Client: My target is the ASCH domain-containing protein from Cylindrospermum stagnale: MTINLAKKKQIPDPLISGIKTVTRRNWSLKTYQIITSAYDKGKKQHQAWTNCTFVPGAIQMGTITLTHRPYLEQLEDMPEEDVYHEGNLWESKIEFIQMLNFPLDEELCVVRFNFNQNILDNN

My starting design is a 65-residue minibinder: QRRIYLVFSIHAKLSDAREVAREIRENPHEKDTEPYIFDAETGELVGKGTSEDGHFILEINVRLN

Folding the sequences together gives this model.
């Protein structure tokens, strides 16, 4: 979502630039448990590729590394500073929440991460 | 435009991978996210003949511009 918004505003992709270090997802509890279970087993890295990994010519662009165990948080409780960390495409928490279009009491999965670019991203 | 493809999750059971993929496909807040399931042993997309027990990689894409 934030990637498409950056395109519309004609600014660099917040994921690639490193500004975006958190995302909020409305995953089911089962999907949340799959992701947290993998984290607990030490699988904190998610590879980013130019295509599906098995497609000839696919190149690894980088790695998303989770910095925290994913957790549940009511949208209302989002810290104001996360507006920047979600991609810095909004002027306020109110604007960000309106874009997401969830109830204030919706529990969202909060995933915190860093993106590490590979040297081949300049291609 | 370039797409970014993330290795999302790994599963021993095909049905578990398909359940996650279905949840992504059916979620209106994930409409720009496309899931793909590969058999890691063959490198092929899963299909009707794929065994329930195996090694499956769920990948998702997001468009970049």
């Amino acid at each position: 979502m934030t990637i498409n918004l950056a395109k519309k505003k004609q600014i660099p992709d917040p994921l690639i630039s490193g500004i975006k270090t958190v995302t909020r997802r409305n995953w089911s509890l089962k999907t949340y448990q799959i992701i947290t279970s993998a984290y607990d087993k030490g699988k904190k890295q998610h590879q980013a590729w130019t295509n599906c990994t098995f497609v000839p010519g696919a190149i690894q662009m980088g790695t998303i590394t989770l910095t925290h165990r994913p957790y549940l948080e009511q949208l209302e409780d989002m810290p104001e500073e996360d507006v920047y960390h979600e991609g810095n495409l909004w002027e306020s928490k109110i604007e960000f929440i309106q874009m997401l279009n969830f109830p204030l009491d919706e529990e969202l999965c909060v995933v915190r991460f860093n993106f590490n670019q590979n040297i081949l991203d300049n291609n | 435009q370039r797409r970014i493809y993330l290795v999302f999750s790994i599963h021993a059971k095909l049905s578990d991978a398909r359940e996650v993929a279905r949840e992504i496909r059916e979620n209106p807040h994930e409409k720009d996210t496309e899931p793909y399931i590969f058999d890691a042993e063959t490198g092929e997309l899963v299909g009707k003949g794929t065994s329930e027990d195996g090694h499956f990689i769920l990948e998702i894409n997001v468009r970049l511009n």

Where does it sit?

Consultant: Its first strand pairs with the target strand around Q47 and W49. Its helix lies against target S28, K30 and T31, and its other strands face the target's C52–F54 loop. Every structure and effect here is predicted; none comes from measurement.

Client: In the first trial, what happens to binding with H11->F and E23->K? Binder H11 touches target I34, and E23 hydrogen-bonds to target S28 and T31.

Consultant: It is predicted to get much weaker, with no reliable pose. Lysine may suit those hydroxyls poorly and repel target K30, though H11->F could also be responsible.

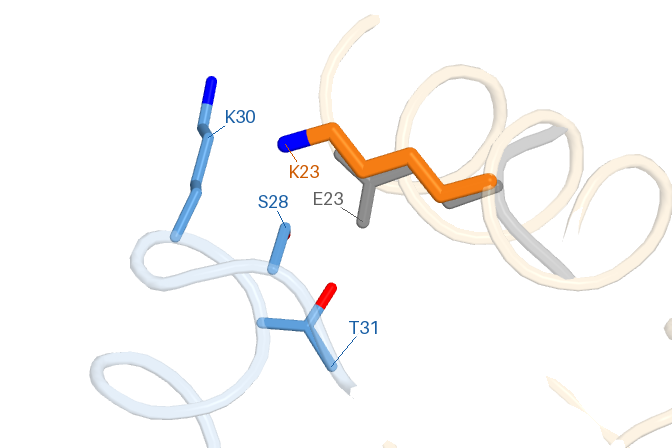
E23->K overlaid on the earlier pose near target S28, K30 and T31, with the old side chain gray, the new orange and the target blue. Only one of the repeated predictions is pictured each time, with dashes for its possible hydrogen bonds; the text follows the consensus of the predictions, so the two can differ.

Client: How would you classify E30->L with Y36->Q? E30 forms a salt bridge with target R25, and Y36 rests on target C52.

Consultant: Strongly affinity-reducing, by prediction, and no convincing complex emerges. Leucine cannot pair with arginine and glutamine lacks the ring, so either loss could matter.

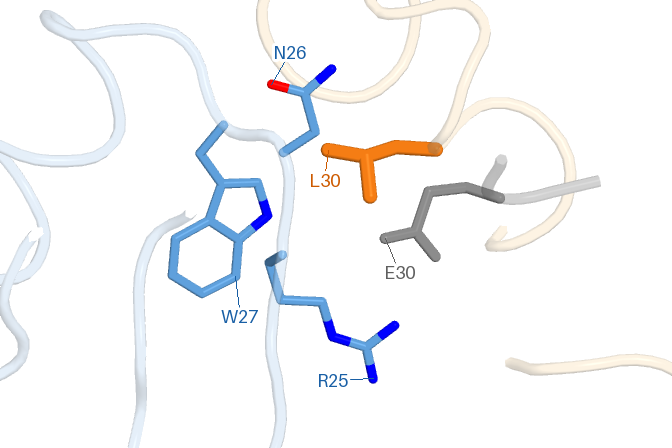
E30->L beside target R25, N26 and W27.

Client: With V20->Q and E23->F, is binding tightened or loosened? V20 grazes target T31 and I34, while E23 bonds to target S28 and T31.

Consultant: Greatly loosened in the model, which cannot place the binder with confidence. Phenylalanine cannot make those hydrogen bonds, and glutamine may crowd the helix contact.

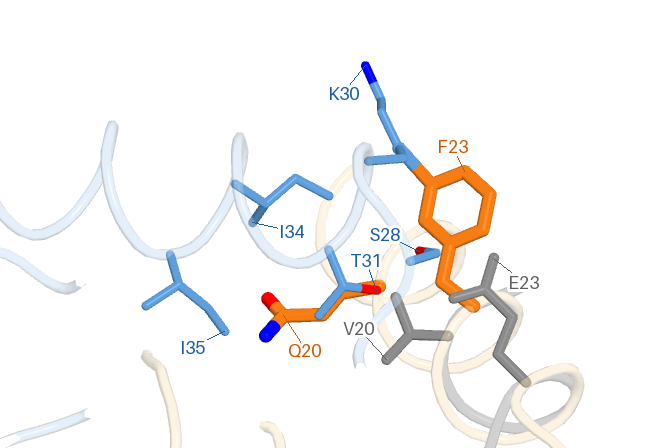
V20->Q and E23->F near target S28, T31 and I34.

Client: What's the verdict on E23->D with E34->Q? E23 has those same bonds, and binder E34 has no lasting target contact.

Consultant: Favorable: stronger predicted binding, making this the best design so far. D23 keeps both hydrogen bonds, Q34 stays clear, and V20 settles against target I34. A shorter acid may let the helices sit closer, but neither mutation is tested alone.

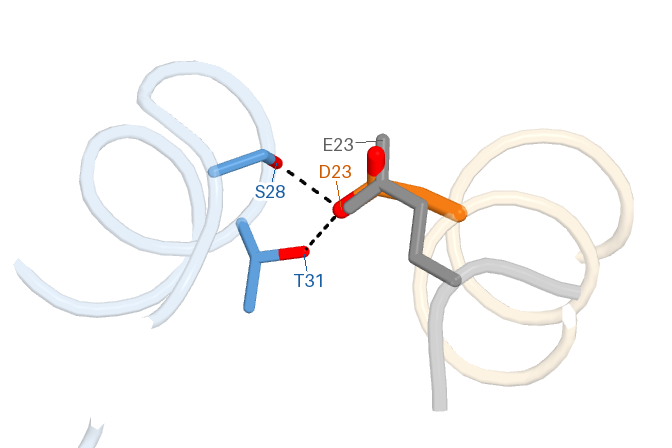
E23->D beside target S28 and T31.

Client: From that design, what happens with E19->Y and E59->D? E19 forms a salt bridge with target K30; E59 touches target C52 and hydrogen-bonds to T53.

Consultant: Predicted binding gets much weaker. Y19 touches K30 without the charge pairing, and D59 keeps only the bond to T53's backbone. Lost charge and shorter reach are both plausible causes.

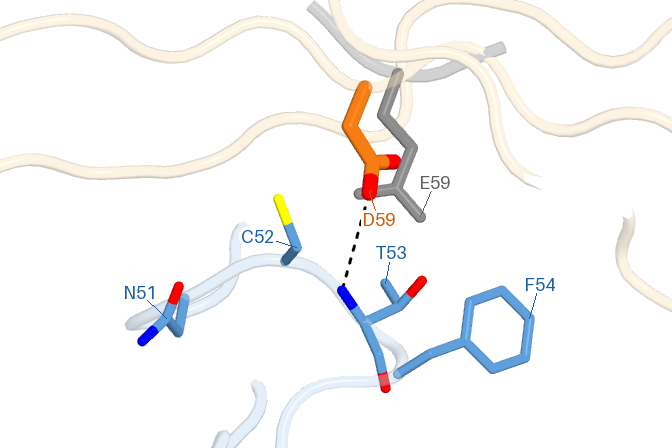
E59->D beside target C52, T53 and F54.

Client: How do you class I10->V with N61->Y? Neither original residue steadily touches the target.

Consultant: Sharply affinity-reducing, as modelled. V10 stays unengaged, while Y61 reaches target C52 and T53. The binder shifts and V7 loses its backbone pairing with target Q47, so the new contacts may come at the strand's expense.

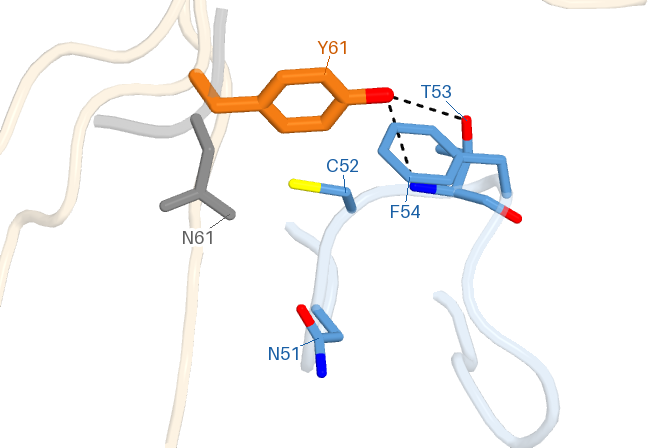
N61->Y near target C52 and T53, with the old binder overlaid on the new pose.

Client: Do F38->L and R63->E tighten or loosen it? F38 lies against target C52 and F54; R63 touches target I3, and its backbone bonds to target R25.

Consultant: They loosen it considerably, the prediction says. L38 retains only F54. E63 keeps the backbone bond and trades I3 for target M1 and N4. Losing aromatic coverage may hurt, as may reversing the charge.

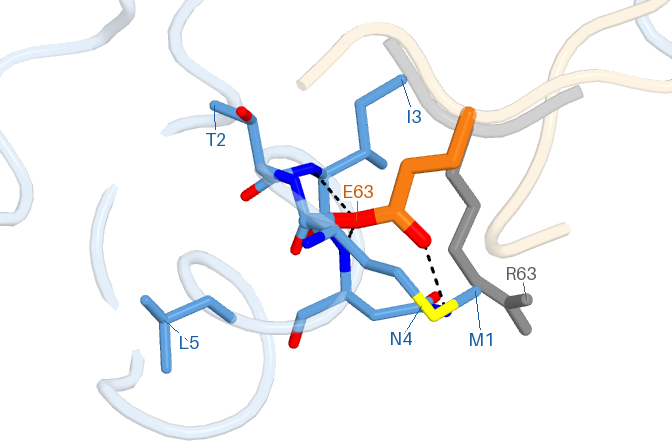
R63->E beside target M1, I3 and N4.

Client: Your verdict on E59->Y with L64->V? E59 holds target C52 and T53. L64 touches target L15 and K20, with backbone bonds to K20 and T23.

Consultant: Unfavorable: much weaker computed binding. Y59 keeps the old contacts and adds target F54, but V64 touches only target D13. The dislodged tail looks the likelier cause.

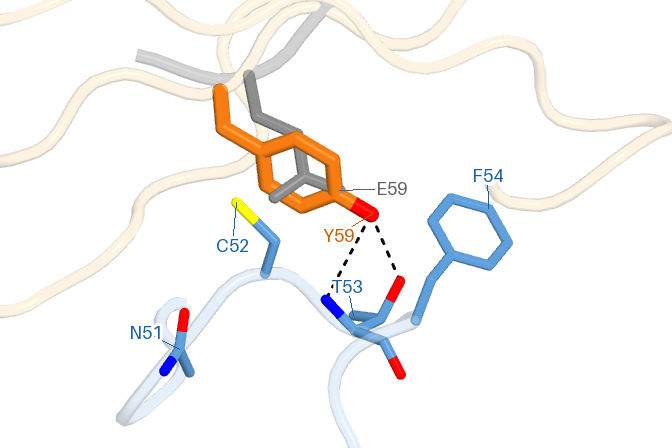
E59->Y beside target C52, T53 and F54.

Client: What happens with R2->Q and L64->A? R2 touches target M61 and bonds through its backbone to target D13; L64 sits by target L15 and K20.

Consultant: Binding is expected to weaken. Q2 keeps only M61, and A64 just brushes D13. Alanine is probably too small to anchor the tail, though Q2 may contribute.

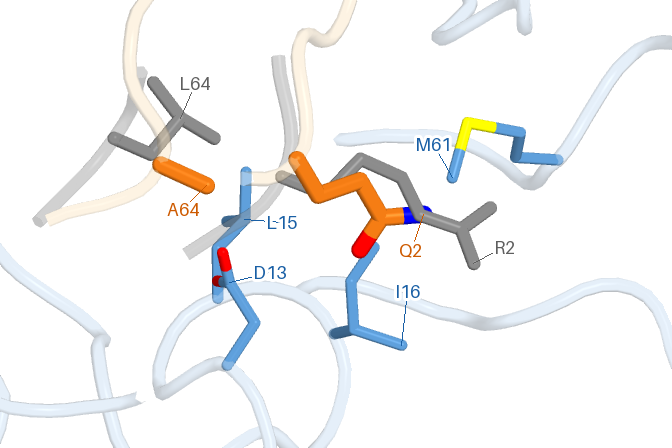
R2->Q and L64->A near target D13, L15 and M61, with the old binder overlaid on the new pose.

Client: How about classifying E30->R with Y36->W? E30 pairs with target R25 and now also bonds to target W27; Y36 touches target C52.

Consultant: Heavily affinity-reducing in the prediction, without a trustworthy pose. Arginine would face another positive charge, and tryptophan may be too bulky.

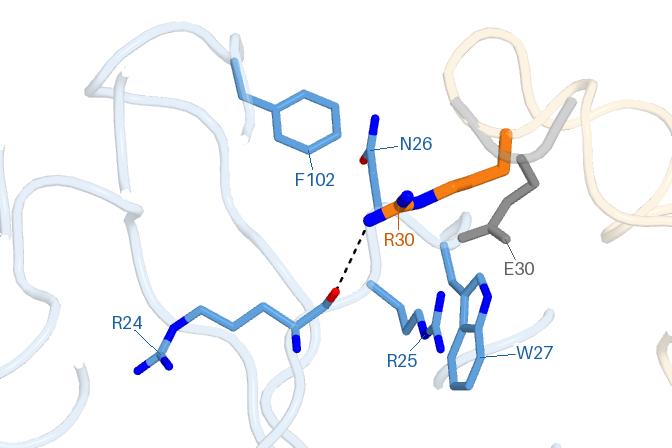
E30->R beside target R25, N26 and W27.

Client: Tighter or looser with F8->V and E59->P? F8 contacts target W27, T31, I35 and H46, while E59 bonds to target T53.

Consultant: Far looser, by the look of the model, which finds no dependable placement. Valine may underfill the hydrophobic patch, and proline could distort its strand besides losing the bonds.

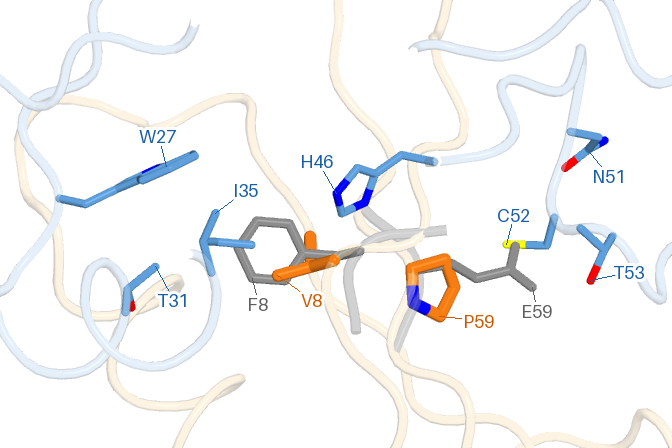
F8->V and E59->P overlaid on the earlier pose near target W27, I35 and T53.

Client: And the verdict on E30->Q with R63->K? E30 engages target R25 and W27, and R63 engages target I3 and R25.

Consultant: Unfavorable: weaker predicted binding. Q30 still touches W27 but loses the salt bridge and hydrogen bond; K63 keeps only its backbone bond. Together with the leucine and arginine variants, this suggests position 30 needs its negative charge, though each has a partner mutation.

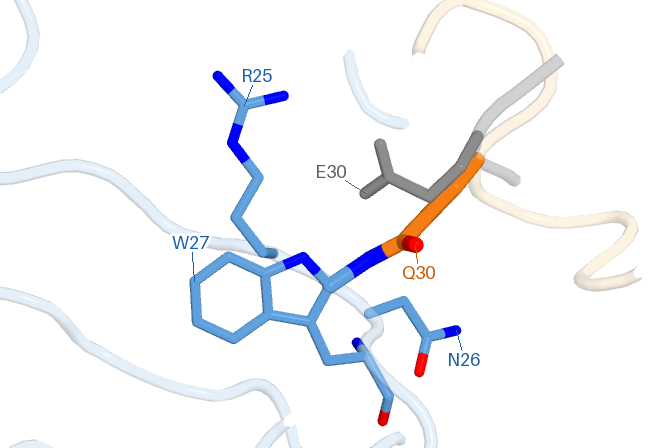
E30->Q beside target R25, N26 and W27.

Client: What happens if we go with F8->L and I57->R? F8 lies against target W27, T31 and I35 and bonds to H46; I57 touches target F54.

Consultant: Predicted binding improves greatly, and this becomes the best design so far. L8 nestles against I35 and H46, while R57 makes no steady contact. The binder shifts, bringing I4 onto target I16 and V7 onto target W49 and T53. Leucine may permit a better seating while filling more space than valine, but releasing F54 could matter too.

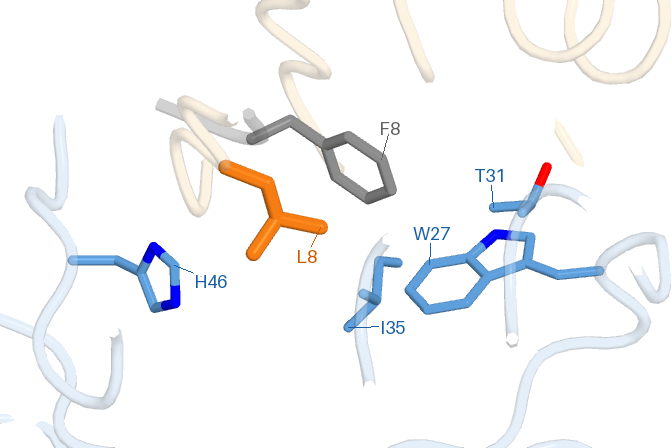
F8->L among target W27, T31, I35 and H46.

Client: Building on that, how would you classify D32->E with L64->G? D32 touches target M1, and L64 now rests on target L15, T23 and F113.

Consultant: Strongly affinity-reducing, as computed. Neither replacement holds the target, and the binder moves, pulling V7 off W49 and T53. Glycine presumably leaves the tail unanchored, consistent with the other small replacements at 64.

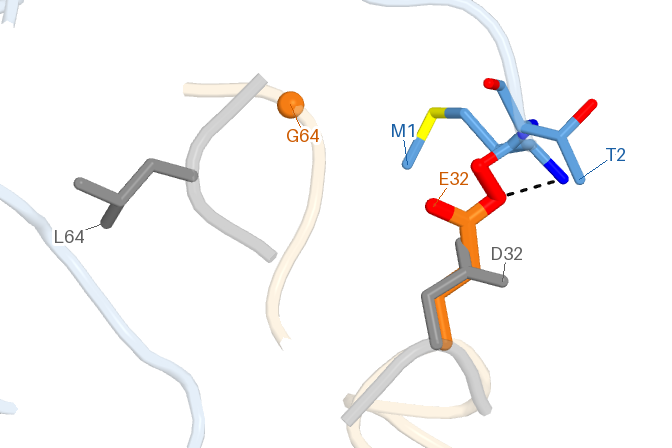
D32->E and L64->G with target M1 and T2, the old binder overlaid on the new pose.

Client: Is binding tightened or loosened by V7->P and N65->Q? V7 pairs backbones with target Q47. N65 does so with target I3, and also contacts target D13 and L15.

Consultant: Greatly loosened, the model suggests, with no credible pose. Proline lacks the amide hydrogen used in strand pairing, making it the likelier cause, though Q65 is not cleared.

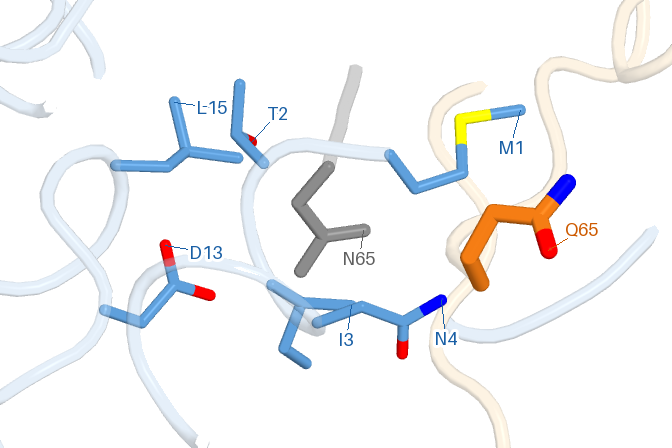
N65->Q overlaid on the earlier pose near target I3, D13 and L15.

Client: What's the verdict on D16->E with H29->N? D16 forms a salt bridge with target K30, and H29 touches target N26 and F102.

Consultant: Unfavorable: much weaker predicted binding. E16 loses K30, although E19 takes over that pairing, and N29 keeps only N26. Losing the ring against F102 may matter, as may the loss of I4 and V7 contacts elsewhere.

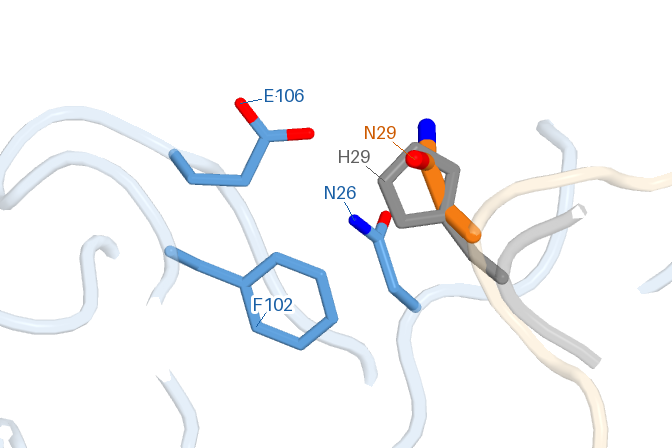
H29->N near target N26 and F102, with the old binder overlaid on the new pose.

Client: Which design is best overall?

Consultant: The one carrying F8->L, E23->D, E34->Q and I57->R. It is predicted to bind far better than the start, with a confidently modelled interface: QRRIYLVLSIHAKLSDAREVARDIRENPHEKDTQPYIFDAETGELVGKGTSEDGHFRLEINVRLN

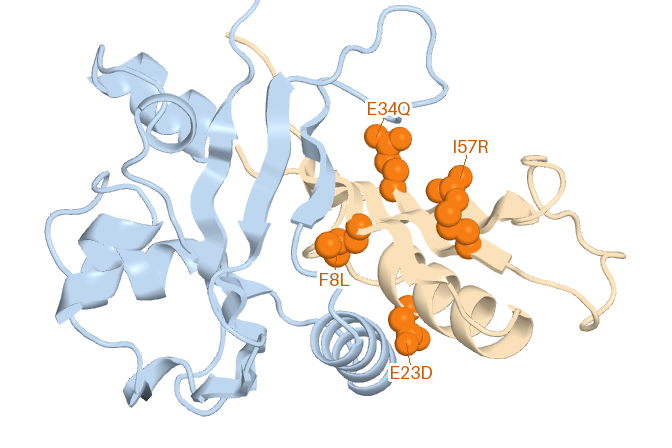
The final complex, with the target pale blue, the binder pale orange and side chains that differ from the start as orange spheres.

Client: So what does this target want from a binder?

Consultant: The predictions favor an intact strand, with binder Y5 and V7 pairing against target W49 and Q47. They favor leucine at 8 for target I35 and H46, and a full-sized hydrophobe at 64 for target L15, T23 and F113. Acids suit the polar edge: aspartate at 23 for target S28, glutamate at 30 for target R25, an acid near target K30, and glutamate at 59 for target T53. Rings at 29, 36 and 38 seem worth keeping against target F102, C52 and F54.

They disfavor proline in the strands, shrinking 64, removing the acids at 23 and 30, and extra contacts that disturb the strand pairing. Since all the mutations come in pairs, each preference remains an inference.